Editing a nanobody against filamentous hemagglutinin

An aspartate stands out in one loop of filamentous hemagglutinin, a charged side chain between an alanine and a glycine. That loop, nearby strands and parts of two helices form the site on this protein from Pseudomonadota, and the binder is a 126-residue nanobody. The structures here, like every change in binding, come from computation rather than measurement.

The target sequence, possibly a single domain, is: MNPQGLSEAARAWEKHAGRQDGTFEPLKGNVAQKNAAANKFVNEVLGNPNTIKAELSRGGIEYRLLDGKGIRYNADGSFSGVLDPKRNK

The starting nanobody is: QVQLQESGGGLVMTGGSLRLSCAVSGRTSSTYSVAWFRQAPGKEREFVSGMNWLIDLTYSADSVKDRFTISRDKTKNTVYLQMNSLKPEDTAVYYCAANVGDPGASLSDPDKYNYWGQGTQVTVSS

Backbone model:
């Protein structure tokens, strides 16, 4: 359900944003602007030739840019969420 | 605007096979997913199989997942449904549908599809 007209990507971004250890800032603007920004990131990740695709054991797929930020899709094709870079130490 | 045209339906015996085609035309650069739904007389329309075009991920209803395969010819903007081991309960009008509104929509949610074809009849006889 998307009660505010947000795309699934924008909704997932908003739920993820504001986590204290996350790298995704809250989206700005009205619903249309939020949808455009989130969808642009999805297209940026999927269109980048260096993006790393990883199939998950439960049937979903992760896509990560070289800096580690990315997106995840569930097995039913729905958007699961945005991904923060993995910690390297 | 996106237009969808199904073809390939017909009469087939139980155990037989058919391949449905869905030609997608118009402004296809904004199409995020394409799916097949079906509706038998007196029943609700139900999801059959779908493909997320952004990531080439496919997903099928449990009742058909070991018998039906969805695929795509990117050069023709055509989606196919290969239906094997057909049963009388597969008899229905099959519709293809396109989602242009939400790149993260579940493939199985009919409310997320903006454009629908006219349907093609599949009849599986005993």
């Amino acid at each position: 359900m998307n009660p505010q007209g947000l795309s699934e990507a924008a909704r997932a971004w908003e739920k993820h944003a504001g986590r204290q250890d996350g790298t995704f800032e809250p989206l700005k603007g009205n619903v249309a602007q939020k949808n455009a920004a989130a969808n642009k990131f999805v297209n940026e990740v999927l269109g980048n030739p260096n993006t790393i695709k990883a199939e998950l054991s439960r049937g979903g797929i992760e896509y990560r840019l070289l800096d580690g930020k990315g997106i995840r899709y569930n097995a039913d094709g729905s958007f699961s969420g945005v991904l923060d870079p993995k910690r390297n130490k | 605007q996106v237009q969808l045209q199904e073809s390939g339906g017909g009469l087939v015996m139980t155990g037989g096979s058919l391949r449905l085609s869905c030609a997608v035309s118009g402004r296809t650069s904004s199409t995020y997913s394409v799916a097949w739904f079906r509706q038998a007389p007196g029943k609700e329309r139900e999801f059959v199989s779908g493909m997320n075009w952004l990531i080439d991920l496919t997903y099928s209803a449990d009742s058909v997942k070991d018998r039906f395969t969805i695929s795509r010819d990117k050069t023709k903007n055509t989606v196919y449904l290969q239906m094997n081991s057909l049963k009388p309960e597969d008899t229905a009008v099959y519709y293809c549908a396109a989602n242009v509104g939400d790149p993260g929509a579940s493939l199985s949610d009919p409310d997320k599809y903006n454009y629908w074809g006219q349907g093609t009849q599949v009849t599986v006889s005993s």

Numbering runs sequentially along each chain and follows no antibody scheme. The aspartate is the target's D76, approached by both CDR2 and CDR3 of the nanobody. Every edit is made in the binder, on the best design so far, which I call the template.

Trial 1 makes I55L and G104R. I55, in CDR2, rests against the target's L46, Y63 and Y73, while G104, in CDR3, forms a main-chain hydrogen bond with the target's F79. The predicted effect is strongly negative, and no reliable pose emerges. Leucine may fit the hydrophobic patch less well, or arginine may disturb the backbone pairing.

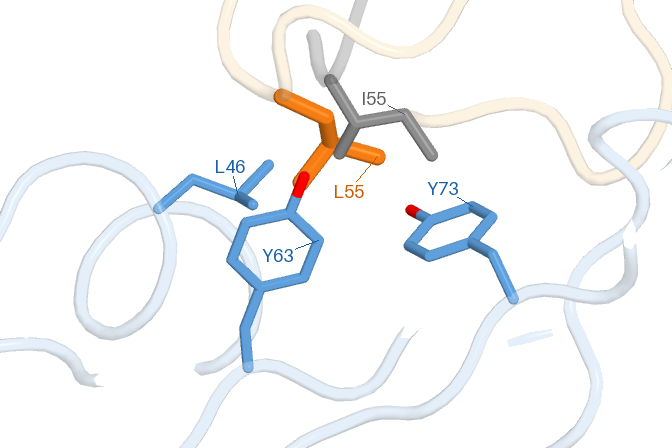
I55L beside target L46, Y63 and Y73, with the old side chain gray, the new one orange and the target's residues blue. Dashes in these pictures mark polar contacts in a single prediction; the discussion ignores those that don't recur across predictions.

Trial 2 pairs I55M, at the same hydrophobic patch, with P103K. P103 lies against the target's N39 and hydrogen-bonds through its backbone to Y73. The variant comes out far behind in the prediction and cannot be placed with confidence. Both edits trade a constrained residue for a flexible one, which could loosen either loop.

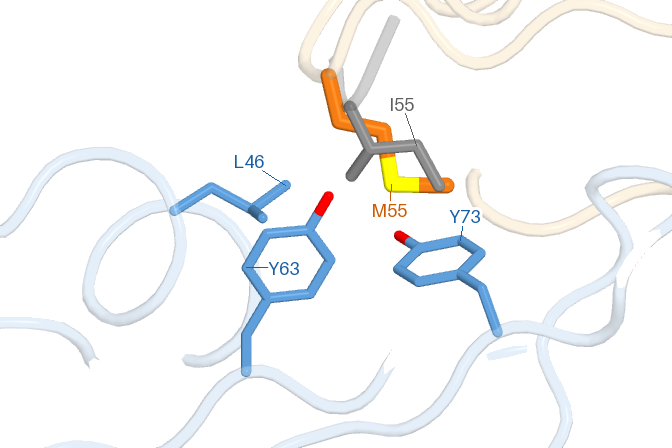
I55M with target L46, Y63 and Y73.

Trial 3 tries L57P and L107V. L57 touches the target's A75; L107 covers its D76 and G77 and shares a backbone hydrogen bond with D76. The pair is predicted to weaken binding. P57 shifts to the target's I61, V107 only grazes the loop, and the binder's N52 and S106 lose their hydrogen bonds there. New contacts, including binder Y32 with target N43, apparently fail to make up for the looser hold.

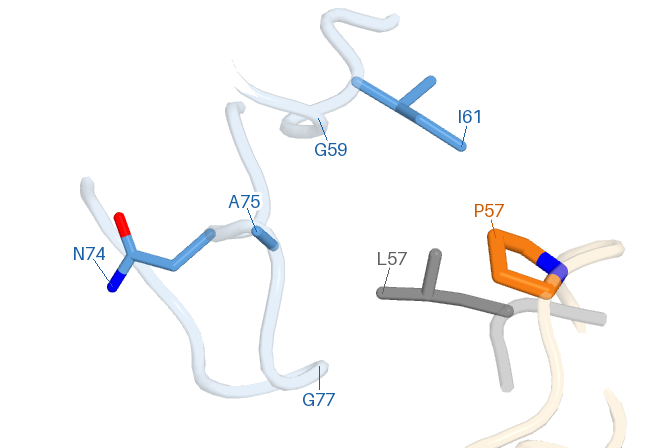
L57P among target I61, N74, A75 and G77.

In trial 4 the edits are L54N and P110L. L54 leans on the target's L46, and P110, in CDR3, has no lasting contact. The predicted effect is positive, and this becomes the template. Neither new residue holds the target, but the binder's D56 gains a salt bridge to target K53 and a backbone hydrogen bond to Y63. L57 moves from target A75 to G77, and N52 and P103 lose their hydrogen bonds. CDR2 seems to settle more favorably against the strands, though either edit could be responsible.

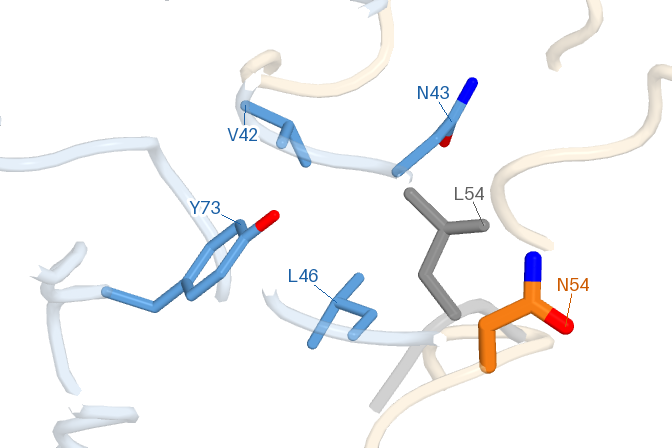
L54N near target V42, N43, L46 and Y73.

Trial 5 brings T31I and A105T. T31, in CDR1, makes no stable contact, and A105 just brushes the target's E8, G77 and S78. This design comes out ahead in the prediction, so both edits are kept. The new residues touch no more than the old, but the binder's D102 withdraws from target S7 and E8. That costs a hydrogen bond yet separates two negative charges, which may account for the gain.

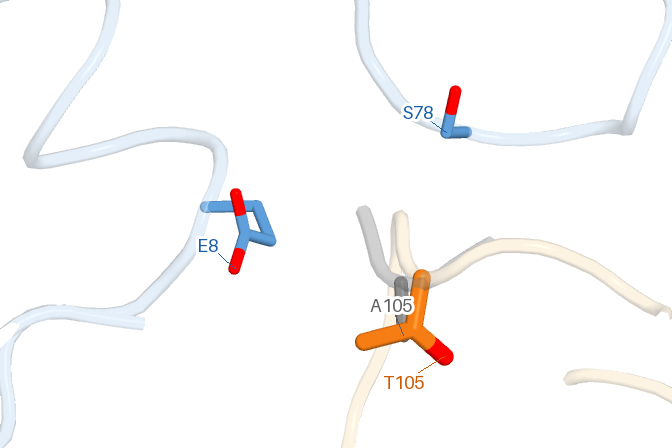
A105T beside target E8 and S78.

Trial 6 combines G104S and T105W, altering the glycine paired with target F79 and the threonine that skims E8, G77 and S78. The edits are predicted to weaken binding sharply, leaving no trustworthy pose. An indole beside the backbone pairing may be hard to accommodate, although serine could also be at fault.

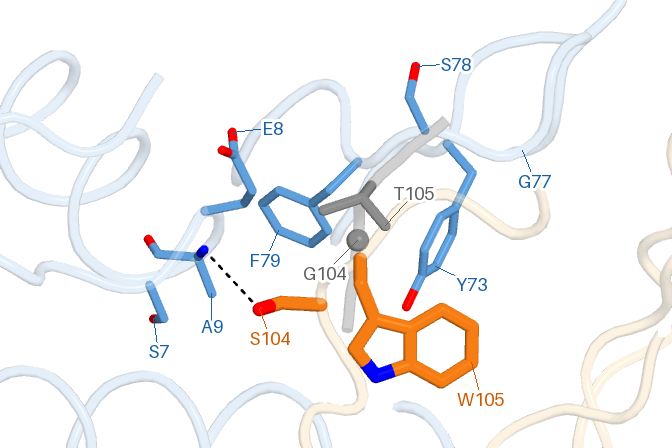
G104S and T105W with target E8, G77, S78 and F79.

Trial 7 makes G104A and S106A. G104 pairs with the target's F79, and S106 hydrogen-bonds to its D76. The predicted effect is large and negative, with no dependable model of the complex. Alanine at 106 offers the aspartate neither a hydroxyl nor much surface, and a methyl at 104 may restrict the loop; their shares are unknown.

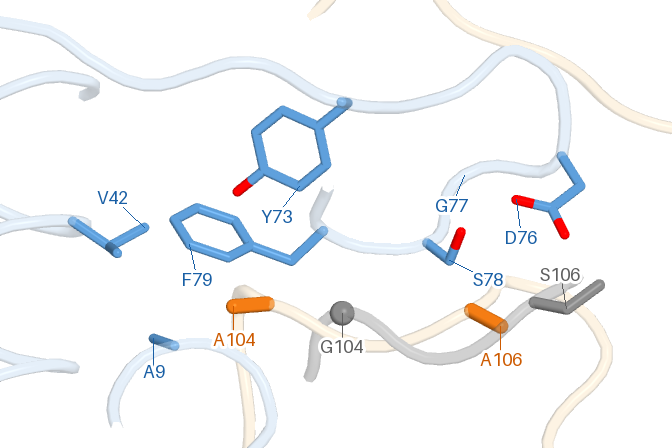
G104A and S106A near target D76, G77, S78 and F79.

Trial 8 turns to CDR2 with L57N and Y59K. L57 sits on the target's G77, and Y59 on its D76. In the prediction the variant falls far behind, and its placement is uncertain. Losing a leucine and an aromatic ring together probably strips too much packing from the target loop, even with a positive charge offered to the aspartate.

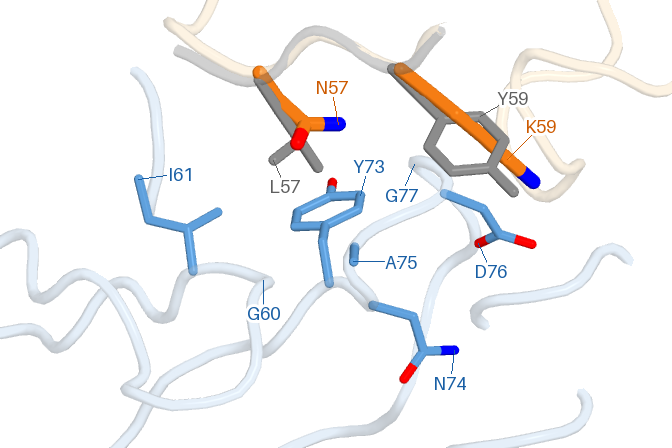
L57N and Y59K laid onto the earlier design's pose, near target A75, D76 and G77.

Trial 9 uses Y59S and S106I. Both old residues meet the target's D76, the tyrosine by packing and the serine by a hydrogen bond. Binding is predicted to weaken greatly. S59 hardly reaches target A75 and D76, and I106 lies against the aspartate with no polar group to offer, so the carboxylate may be covered without a partner.

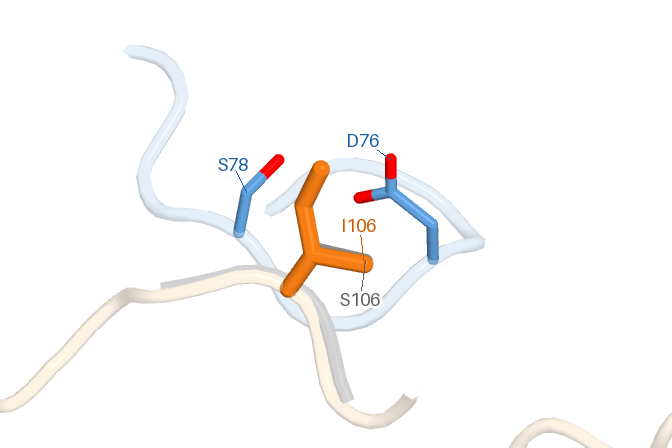
S106I beside target D76 and S78.

Trial 10 introduces Y59N and L107I, replacing the ring on target D76 and the leucine over D76 and G77. The predicted effect is neutral, and the template stays. I107 preserves the packing and the backbone hydrogen bond, while N59 makes only glancing contact. The binder's Y32 gains a hydrogen bond to the G77 backbone as L57 leaves that residue. The ring at 59 therefore seems dispensable, at least in this combination.

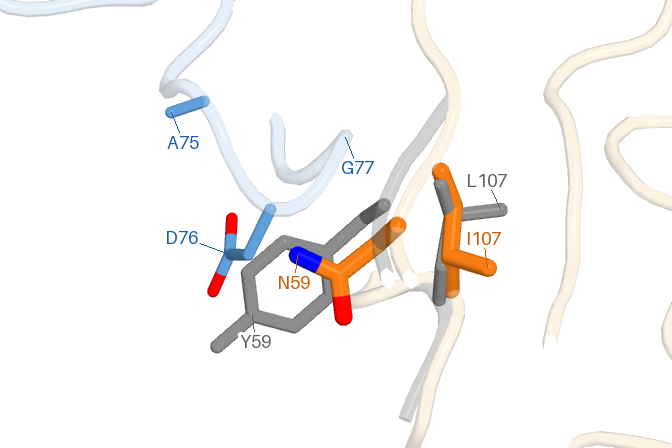
L107I and Y59N around target A75, D76 and G77.

Trial 11 couples D56W with S106R. D56 holds the salt bridge to target K53 and the backbone bond to Y63, and S106 bonds to target D76. The pair lands well behind in the prediction. W56 keeps neither interaction, R106 merely rests on D76, and the binder's D102 returns to the like-charged target E8. Losing the anchor on the strands is a likely cause, though arginine is not cleared.

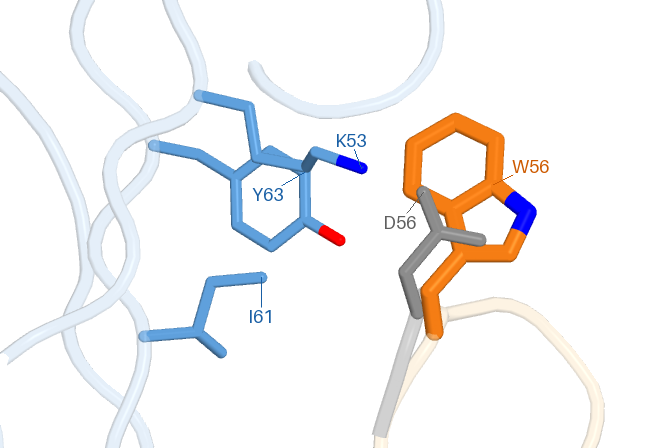
D56W facing target K53, I61 and Y63.

Trial 12 makes Y32N and S106K. Y32, in CDR1, has no persistent contact in the template, and S106 again supplies its hydrogen bond to target D76. The edits are predicted to strengthen binding, and both are carried forward. N32 stays off the target, while K106 packs against D76. Lysine's charge should suit the aspartate, but no salt bridge appears, and Y32N may contribute indirectly.

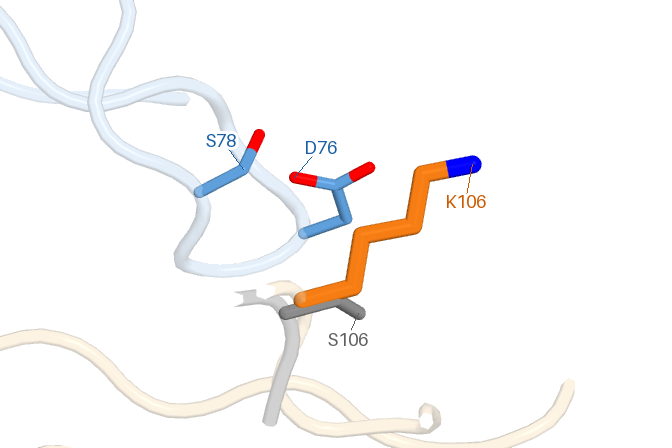
S106K with target D76 and S78.

Trial 13 tests Y59R and K106H. Y59 now lies across the target's A75 and D76, and K106 against D76. Here the predicted effect is heavily negative, and no convincing pose is found. Histidine is shorter than lysine and mostly uncharged, while arginine may fit poorly where the ring lay. As in trial 8, an acidic neighbor does not guarantee that a basic residue at 59 will help.

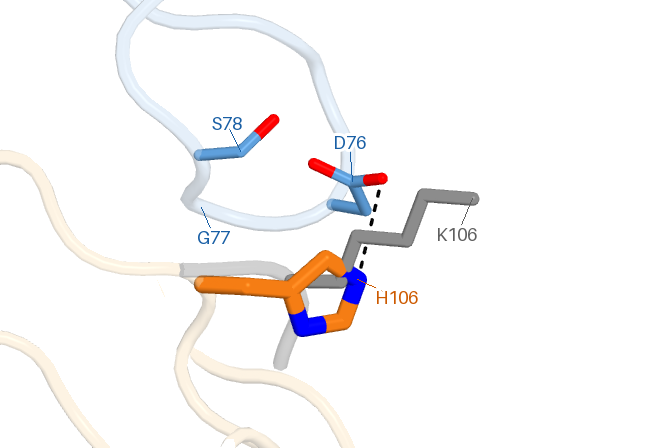
K106H near target D76, G77 and S78.

Trial 14 restores two starting residues with T105A and K106S. In the template, T105 packs against the target's E8 and K106 against D76. The reversal comes out far behind in the prediction. S106 recovers its hydrogen bond and the binder's K112 forms a salt bridge to E8, but A105 makes little contact and D56 loses both K53 and Y63 on the target. These CDR3 residues may thus help set how CDR2 meets the strands.

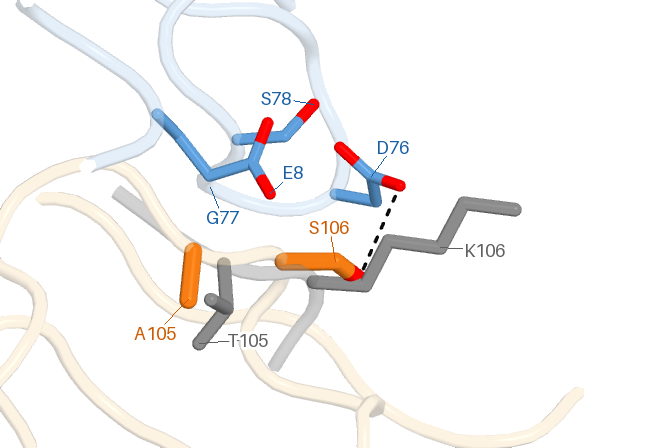
K106S and T105A with target E8, D76, G77 and S78.

Trial 15 applies T58I and G104Y. T58 only skirts the target's A75, and G104 has its main-chain bond to F79. Predicted binding is essentially unchanged, so the template is retained. I58 remains peripheral. Y104 keeps the backbone bond, spreads over target S7, E8, A9, N39, V42 and F79, and hydrogen-bonds to N39. A large side chain can evidently fit here, but the contacts do not explain why it brings no gain.

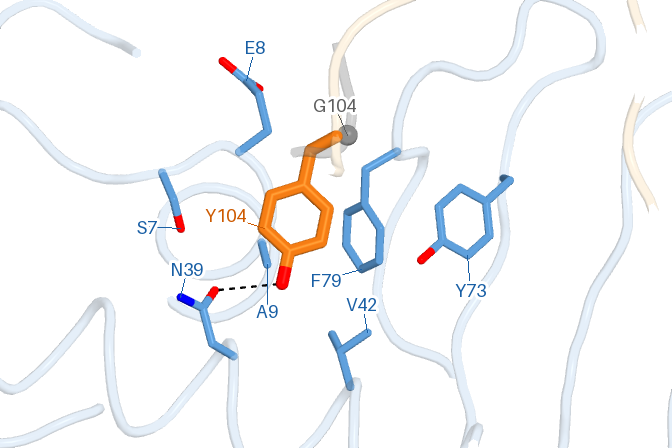
G104Y among target S7, E8, A9, N39, V42 and F79.

Trial 16 joins D102E and L107P. D102 now hydrogen-bonds to the backbone of the target's M1, and L107 both packs on the loop and pairs with the D76 main chain. The prediction is for much weaker binding, without a credible pose. Proline has no amide hydrogen and constrains the backbone, so it plausibly breaks that pairing; the longer acid at 102 may add to the harm.

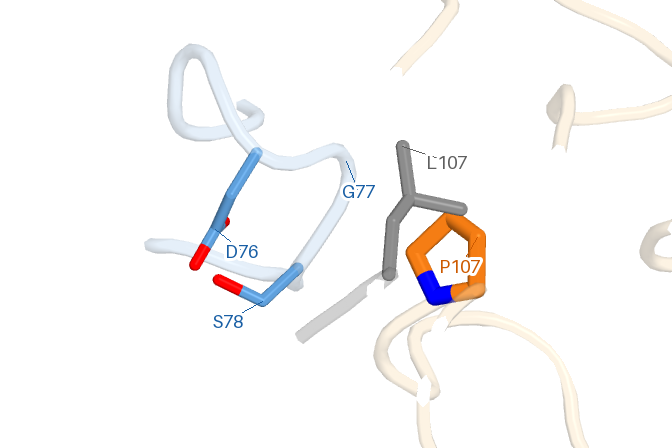
L107P beside target D76, G77 and S78.

Trial 17 makes I55M and D56Y. I55 occupies the target's L46, Y63 and Y73 patch, while D56 bridges to target K53 and bonds to the Y63 region through the backbone, close to the target's acidic E55. The predicted effect is severely negative, and the pose is unresolved. Tyrosine cannot replace the salt bridge, and methionine may pack less snugly, so neighboring holds could fail together.

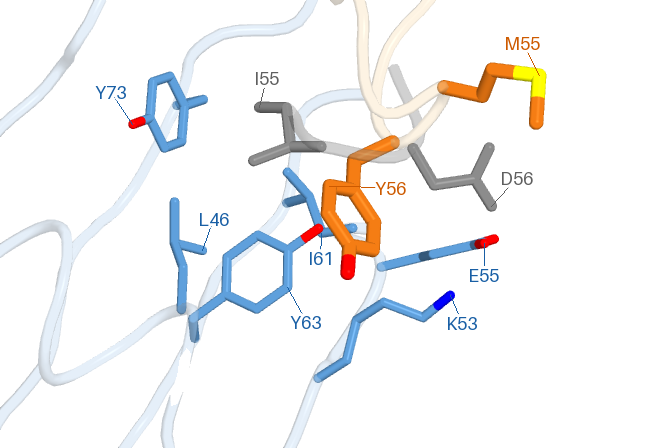
I55M and D56Y laid onto the earlier design's pose, near target L46, K53, E55, Y63 and Y73.

Trial 18 pairs V34M with L57F. V34, in CDR1, has no regular target contact, and L57 rests on the target's G77. This variant trails by a wide margin in the prediction and has no well-defined pose. A rigid ring may sit badly against the target loop, or methionine may disturb the nanobody's own packing.

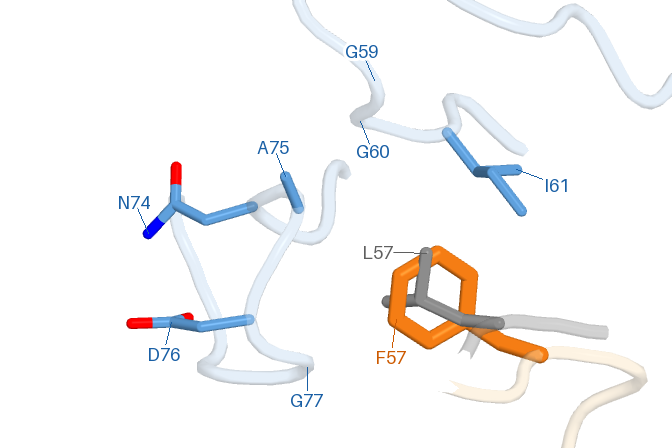
L57F near target I61, N74, A75, D76 and G77.

Trial 19 combines I55L, on the target's L46, Y63 and Y73, with G104W, at the backbone pairing with F79. Together they are predicted to weaken binding greatly, and the complex cannot be modelled reliably. Since tyrosine was tolerated at 104, bulk alone is a poor explanation. Tryptophan's shape may matter, or the fault may lie with I55L, which trial 1 shares.

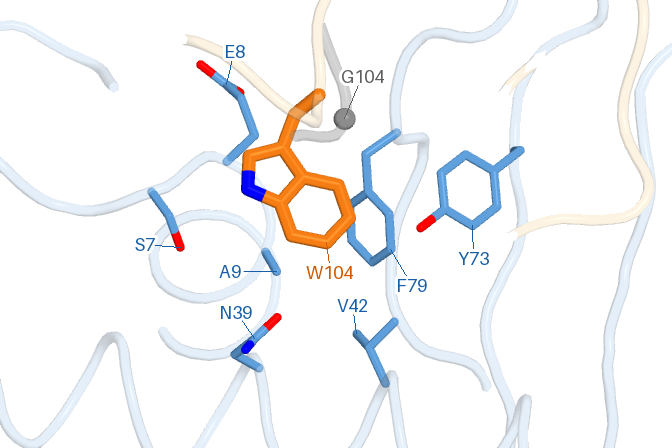
G104W among target S7, E8, A9, N39, V42 and F79.

The best design is the template from trial 12, carrying T31I, Y32N, L54N, A105T, S106K and P110L. It comes out far ahead of the start in the prediction, with moderate confidence in its interface.

Its sequence is: QVQLQESGGGLVMTGGSLRLSCAVSGRTSSINSVAWFRQAPGKEREFVSGMNWNIDLTYSADSVKDRFTISRDKTKNTVYLQMNSLKPEDTAVYYCAANVGDPGTKLSDLDKYNYWGQGTQVTVSS

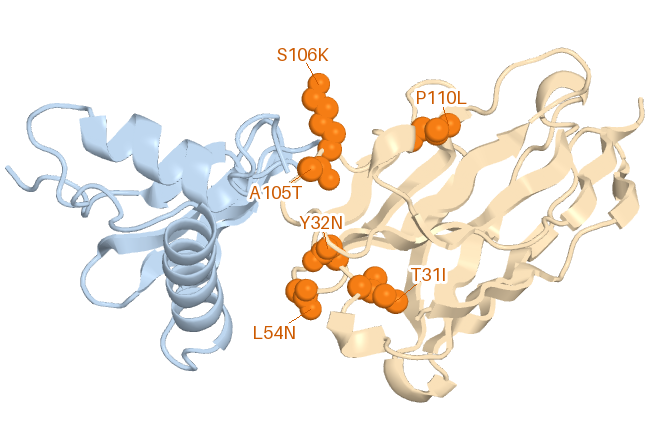
The whole final complex, with the target pale blue, the binder pale orange and side chains that differ from the start as orange spheres.

The predictions favor a binder that holds the target's strands and its D76 loop at once, though the paired edits leave each position's role an inference. In CDR2 they favor isoleucine at 55 on the target's L46, Y63 and Y73, aspartate at 56 for K53, and leucine at 57 over G77. Tyrosine at 59 covers target A75 and D76, with asparagine tolerated in one pairing. In CDR3 they favor an intact backbone bond from 104 to target F79, with glycine or tyrosine, then threonine at 105 by E8, lysine at 106 against D76, and leucine or isoleucine at 107.

The changes to avoid, on these predictions, are leucine or methionine at 55, aromatics at 56, basic residues at 59, proline at 57 or 107, and anything that draws the binder's D102 toward the target's E8. Extra contacts alone do not promise better predicted binding, and residues that never hold the target may still shape the loops that do.